Varying a nanobody against CcmA

The starting design is a nanobody that sits against the beta strands of CcmA, a cell shape determination protein from Chitinophagaceae, using all three of its binding loops (CDRs). Every structure and binding effect described here is computed, and none has been measured.

Target sequence: MFKFKLKGSENQSPAISTSFIGAGAVFTGNLECQGDIRIDGTIKGNVRCMSKIVLGPEGVIEGDVFTREADIMGRVDGRVWTNELLYMRNNATVNGDILASKLMIDPTASFNGQCKMGANIVDLNTGNLSLALNG

Starting nanobody: QVQLQESGGGLVQPGGSLRLSCAASGFTFSNLIMYWVRQAPEKGLEWVSVISDNGNFTYYADSVKGRFTVSRDNAKNTLYLQMNSLKPEDAAQYYCAKESTPSGFFGDTVRGQGTQVTVSS

Residues are numbered sequentially along each chain, not by an antibody scheme. The nanobody's I33, V50, F57, Y59 and F105 gather around the target's W81. Nearby, the nanobody's D53 and E99 form salt bridges with the target's R48 and R79, respectively. Each variant is made from the best design so far, the incumbent, and compared with it.

What comes of I to F at position 33 together with N to Y at position 56? The pair is predicted to be deleterious. I33 in CDR1 rests on the target's F66 and W81, while N56 in CDR2 only grazes its M50. The variant cannot be placed reliably on the target. The added rings may crowd the interface, but neither change can be singled out.

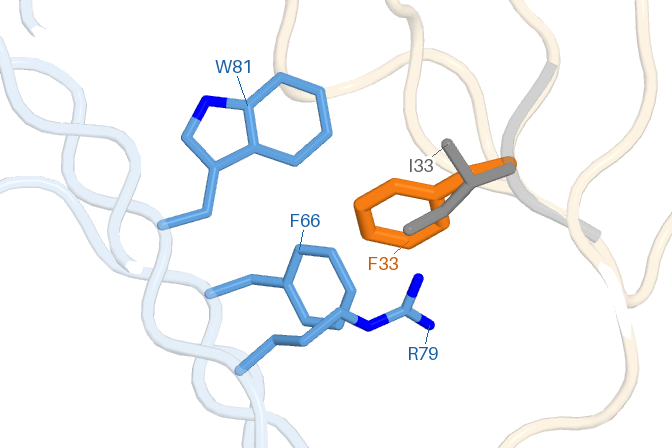
I to F at position 33 is overlaid on the incumbent's pose near F66, R79 and W81, with the old side chain gray, the new one orange and these target residues blue. Here and below, any dashes link polar atoms that lie close in one sampled model; the description keeps to bonds found in a majority of the models.

How about I to W at position 33 with Y to R at position 59? This is also predicted to be deleterious, and no dependable pose emerges. Tryptophan asks for much more room beside the target's F66 and W81. In CDR2, arginine brings a charge to where Y59 lies against the target's W81 and L99. Either could upset this largely hydrophobic patch.

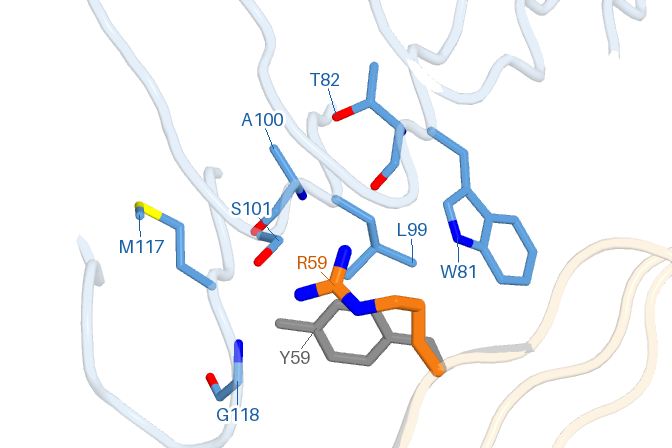
Y to R at position 59 is overlaid on the incumbent's pose near the target's W81, L99 and G118.

What if CDR2 takes N to W at position 54 and F to Y at position 57? The predicted effect is deleterious. N54 lies against the target's R48, and F57 spreads across its M50, F66, T67, W81 and N83. A hydroxyl added to such an enclosed ring could be costly to bury, though the uncertain pose leaves the tryptophan an equally possible cause.

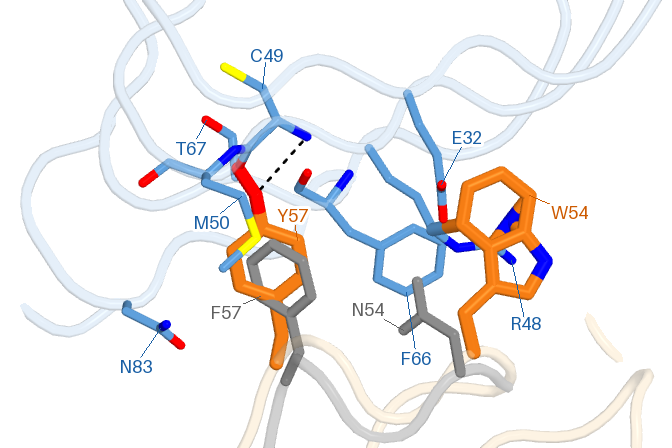
F to Y at position 57 and N to W at position 54 appear with the target's R48, M50, F66 and T67.

How does CDR1 respond to I to V at position 33 and Y to F at position 35? Together they are predicted to be deleterious. Y35 has no lasting contact with the target, and valine offers the target's F66 and W81 less surface than isoleucine. The variant's placement is unclear. Larger and smaller residues at position 33 both accompany losses, hinting that isoleucine fits, although each comes with a second change.

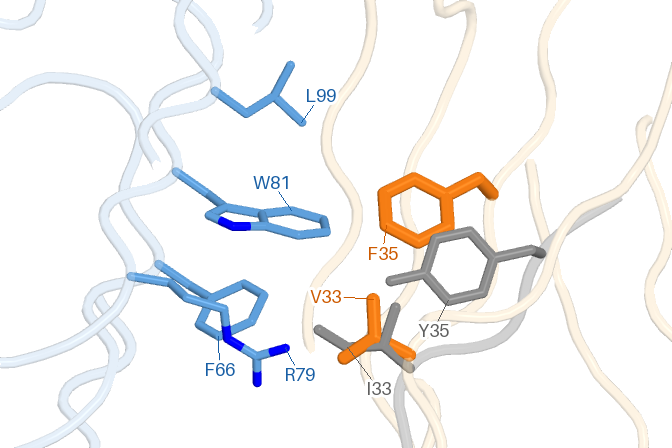
I to V at position 33 and Y to F at position 35 are shown with the target's F66, R79, W81 and L99.

What does S to W at position 103 do alone? It is predicted to be deleterious. This CDR3 serine just brushes the target's R79 and D97, and with tryptophan the nanobody has no well-defined pose. A small polar residue may suit the loop's shape or exposure better, but the contacts do not establish why.

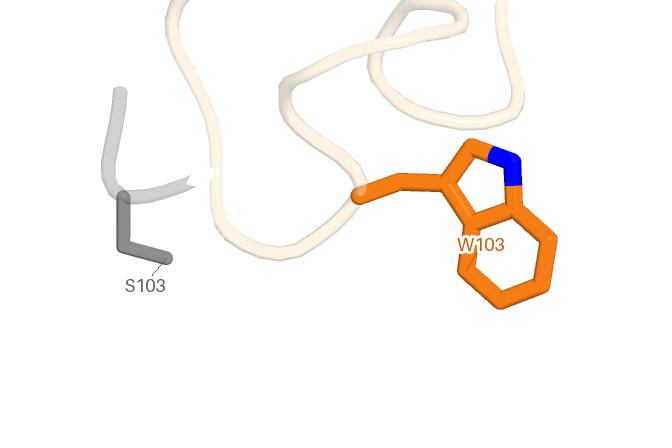
S to W at position 103 is overlaid on the incumbent's pose, with no target residue near enough to draw.

And Y to I at position 35 with I to V at position 51? The prediction is again deleterious, so the starting design remains the incumbent. Y35 makes no steady contact, I51 only skims the target's W81, and the variant has no trustworthy pose. The contacts leave this result unexplained.

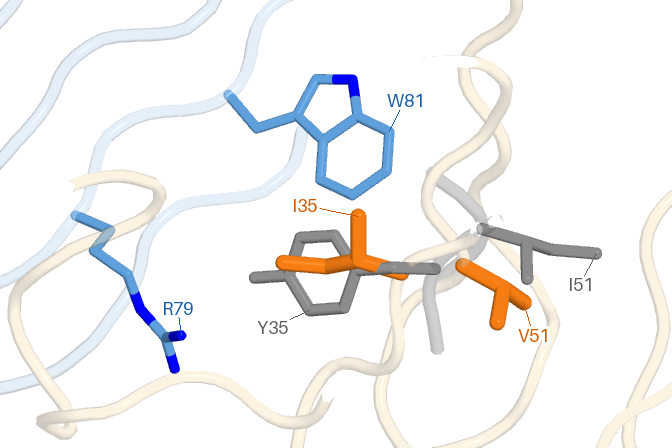
I to V at position 51 and Y to I at position 35 are drawn with the target's R79 and W81.

What follows from G to A at position 107 and T to L at position 109? This CDR3 pair is predicted to be beneficial, and both changes are carried forward. Neither original residue holds a steady contact. Now A107 lightly touches the target's N128, while L109 leans on its L129 and forms backbone-to-backbone hydrogen bonds with its N128 and S130, much as neighboring beta strands do.

The pose shifts as well. The nanobody's V37 and L45 meet the target's L124, and its L4 meets the target's A132, although P102 gives up a backbone hydrogen bond to the target's R79. Engaging the target's C-terminal stretch probably accounts for the gain, with the credit belonging to the pair.

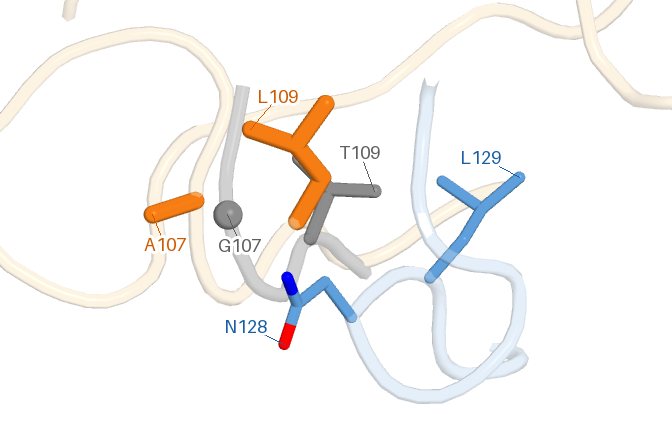
T to L at position 109 and G to A at position 107 appear beside the target's N128 and L129, with the earlier binder overlaid on the variant's pose.

What is the effect of Y to I at position 59? It is predicted to be beneficial, and this variant becomes the incumbent. Isoleucine keeps tyrosine's packing against the target's W81 and L99 but loses both the contact and the hydrogen bond with its G118. Lost contacts do not explain a gain, though a compact, branched hydrophobic side chain may sit more comfortably here.

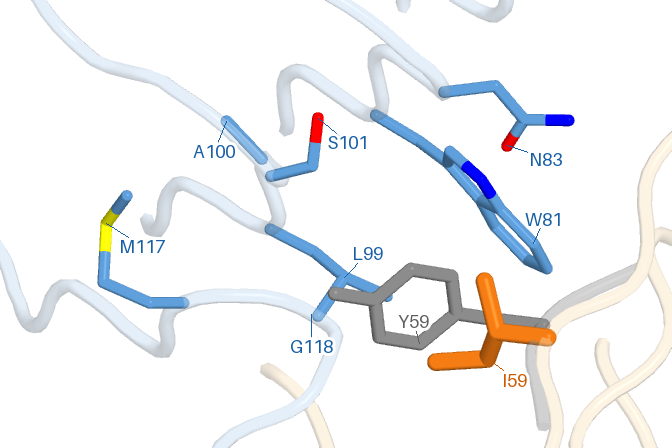
Y to I at position 59 is shown among the target's W81, N83, L99 and G118.

Where do S to T at position 52 and F to L at position 57 lead? They are predicted to be strongly deleterious. In the incumbent, S52 sits against the target's F66 and W81, and F57 covers those same rings plus its M50 and T67. No reliable pose remains. Threonine's extra methyl may crowd the site, or leucine may fail to replace the broad aromatic face.

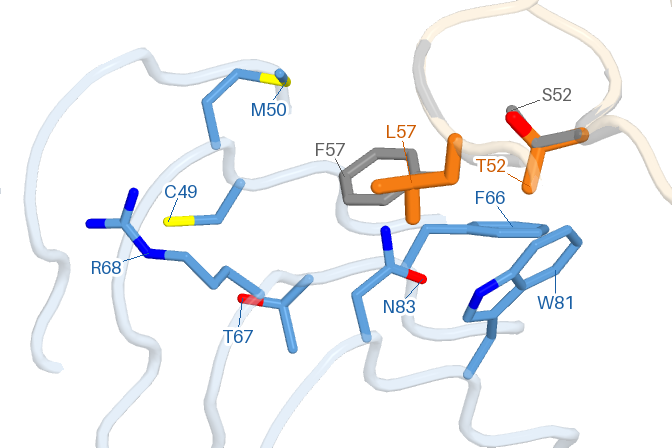
F to L at position 57 and S to T at position 52 are overlaid on the incumbent's pose near the target's M50, F66, T67 and W81.

What about E to D at position 99 with F to Y at position 106? Though chemically conservative, these changes are predicted to be strongly deleterious. E99 forms the salt bridge to the target's R79, and F106 touches its K116 and V122. Aspartate may fall short of the arginine, and tyrosine's hydroxyl may suit its surroundings poorly. With no settled pose for the variant, both ideas remain inferences.

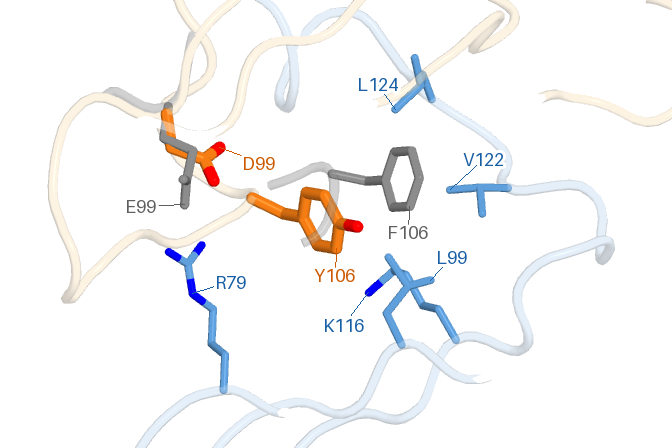
F to Y at position 106 and E to D at position 99 are overlaid on the incumbent's pose near the target's R79, K116, V122 and L124.

How do N to D at position 56 and P to R at position 102 fare? The combination is predicted to be beneficial, and both changes join the incumbent. N56 rests on the target's M50, whereas D56 lies against its R48 and forms a salt bridge. The nanobody's N54 also gains a hydrogen bond to that arginine. R102 reaches the target's R79 through a backbone hydrogen bond, where P102 has no lasting contact. A further negative charge beside R48 makes chemical sense, but its share of the gain is not isolated.

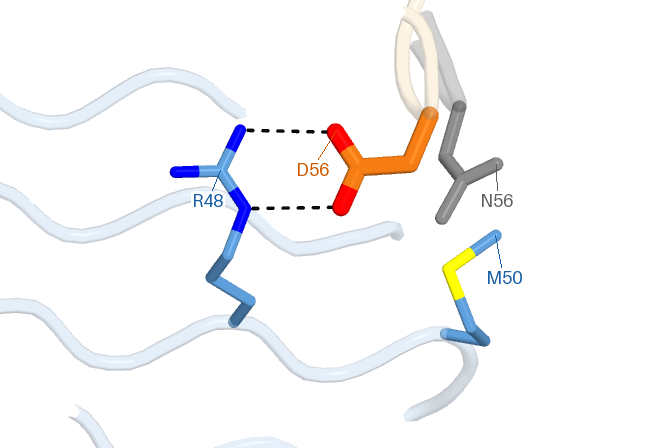
N to D at position 56 is drawn with the target's R48 and M50.

What happens with F to T at position 57 and F to Y at position 105? The result is predicted to be strongly deleterious, with no convincing pose. Threonine is probably too small to cover the target's M50, F66, T67 and W81. Meanwhile F105 nestles among the target's R79, V80, W81, D97, I98 and L99, where an extra hydroxyl may not fit.

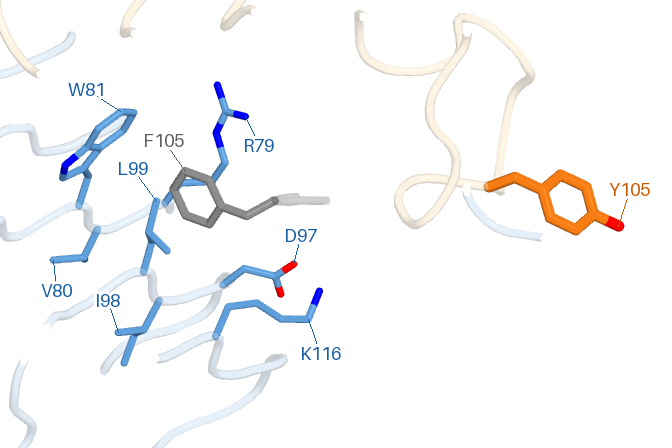
F to Y at position 105 is overlaid on the incumbent's pose among the target's R79, W81, D97, L99 and K116.

What if F to Y at position 105 comes instead with I to L at position 59? This too is predicted to be strongly deleterious. L59 keeps the contacts with the target's W81 and L99 and adds its N83. Y105, however, leaves the phenylalanine's site to lie on the target's G96, D97 and G113, losing the backbone hydrogen bond to its K116. In the shifted pose, R102 gains a salt bridge to the target's D64, but G104 and F106 lose their links to its R79 and I121. The displacement points toward tyrosine as the problem, without clearing leucine.

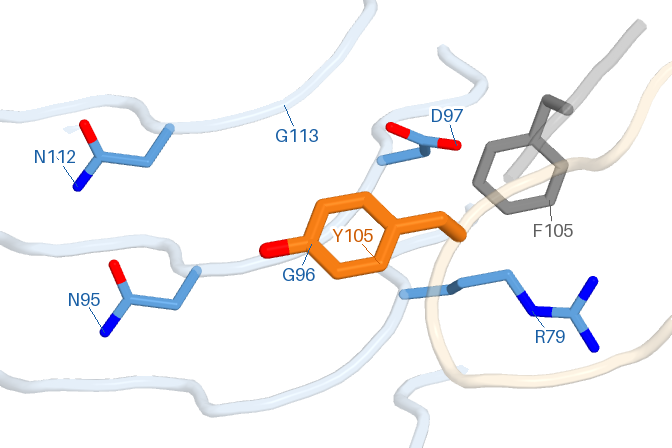
F to Y at position 105 appears near the target's G96, D97 and G113, with the incumbent overlaid on the variant's pose.

How does the design take F to M at position 105 with V to A at position 110? The predicted effect is strongly deleterious. M105 retains none of the ring's packing and makes only a backbone hydrogen bond to the target's Q114, while A110 loses valine's contact with its A132. The pose shifts, adding some packing elsewhere but breaking backbone hydrogen bonds to the target's R79 and N128. A flexible methionine seems a poor substitute for a flat ring, though the alanine may contribute.

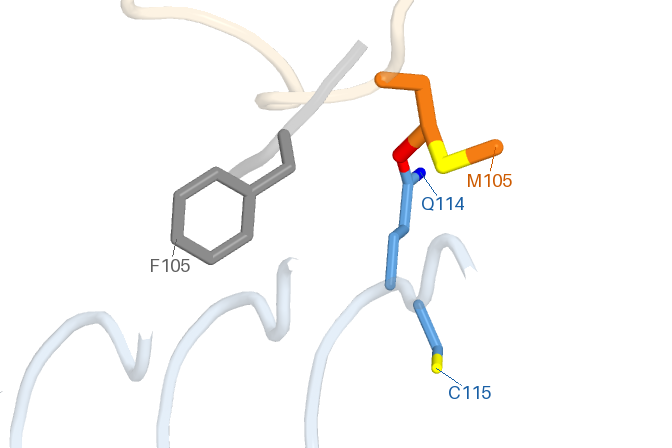
F to M at position 105 appears near the target's Q114 and C115, with the incumbent overlaid on the variant's pose.

What does L to V at position 109 bring? It is predicted to be deleterious, and leucine stays. Valine still pairs with the backbone of the target's N128 and S130 and touches its L129, but an additional hydrogen bond to S130 disappears. The nanobody's F106 and Q113 lose contact with the target's I121 and L131, respectively, despite gains at the nanobody's W47 and F105. Leucine's longer reach may seat this region better.

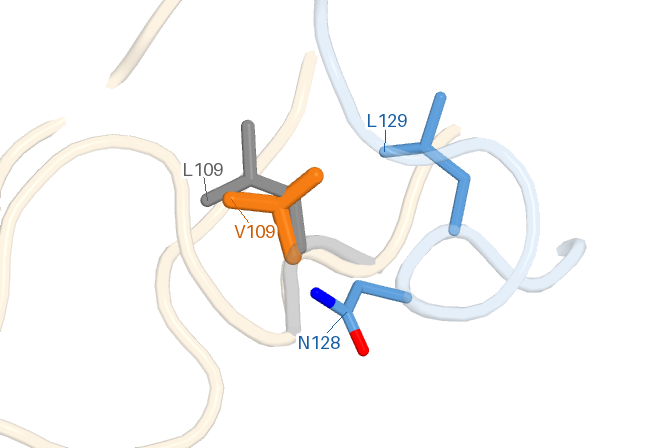
L to V at position 109 is shown beside the target's N128 and L129.

The best design overall carries N to D at position 56, Y to I at position 59, P to R at position 102, G to A at position 107 and T to L at position 109. It is predicted to bind far better than the start, and its interface is modelled with confidence.

Final nanobody: QVQLQESGGGLVQPGGSLRLSCAASGFTFSNLIMYWVRQAPEKGLEWVSVISDNGDFTIYADSVKGRFTVSRDNAKNTLYLQMNSLKPEDAAQYYCAKESTRSGFFADLVRGQGTQVTVSS

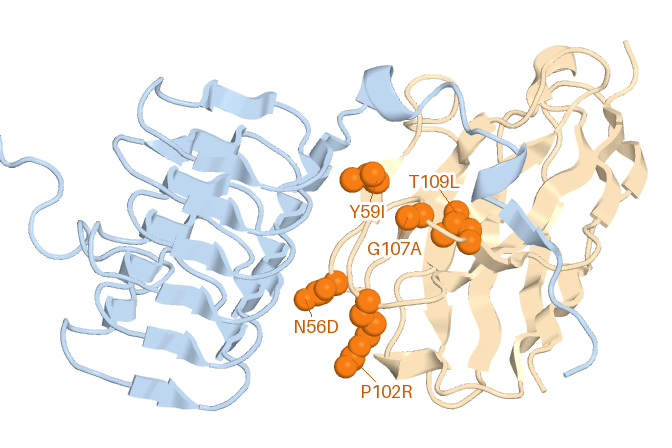
The whole final complex shows the target in pale blue and the nanobody in pale orange, with side chains that differ from the start as orange spheres.

For this target, the predictions favor a hydrophobic center around its F66, W81 and L99, supplied by phenylalanines at binder positions 57 and 105, isoleucines at 33 and 59, and a small serine at 52. They favor acidic partners for the flanking arginines, with D53 and D56 facing the target's R48 and E99 facing its R79. They also favor holding the target's C-terminal stretch, through backbone pairing at the binder's L109 and R111 and nonpolar contacts from its V37, L45 and F106.

The clearest things to avoid, since each is tested alone, are tryptophan at position 103 and valine in place of leucine at 109. The largest predicted losses come from paired changes that replace F57, F105 or F106, so those rings are best kept, even when the alternative is as similar as tyrosine.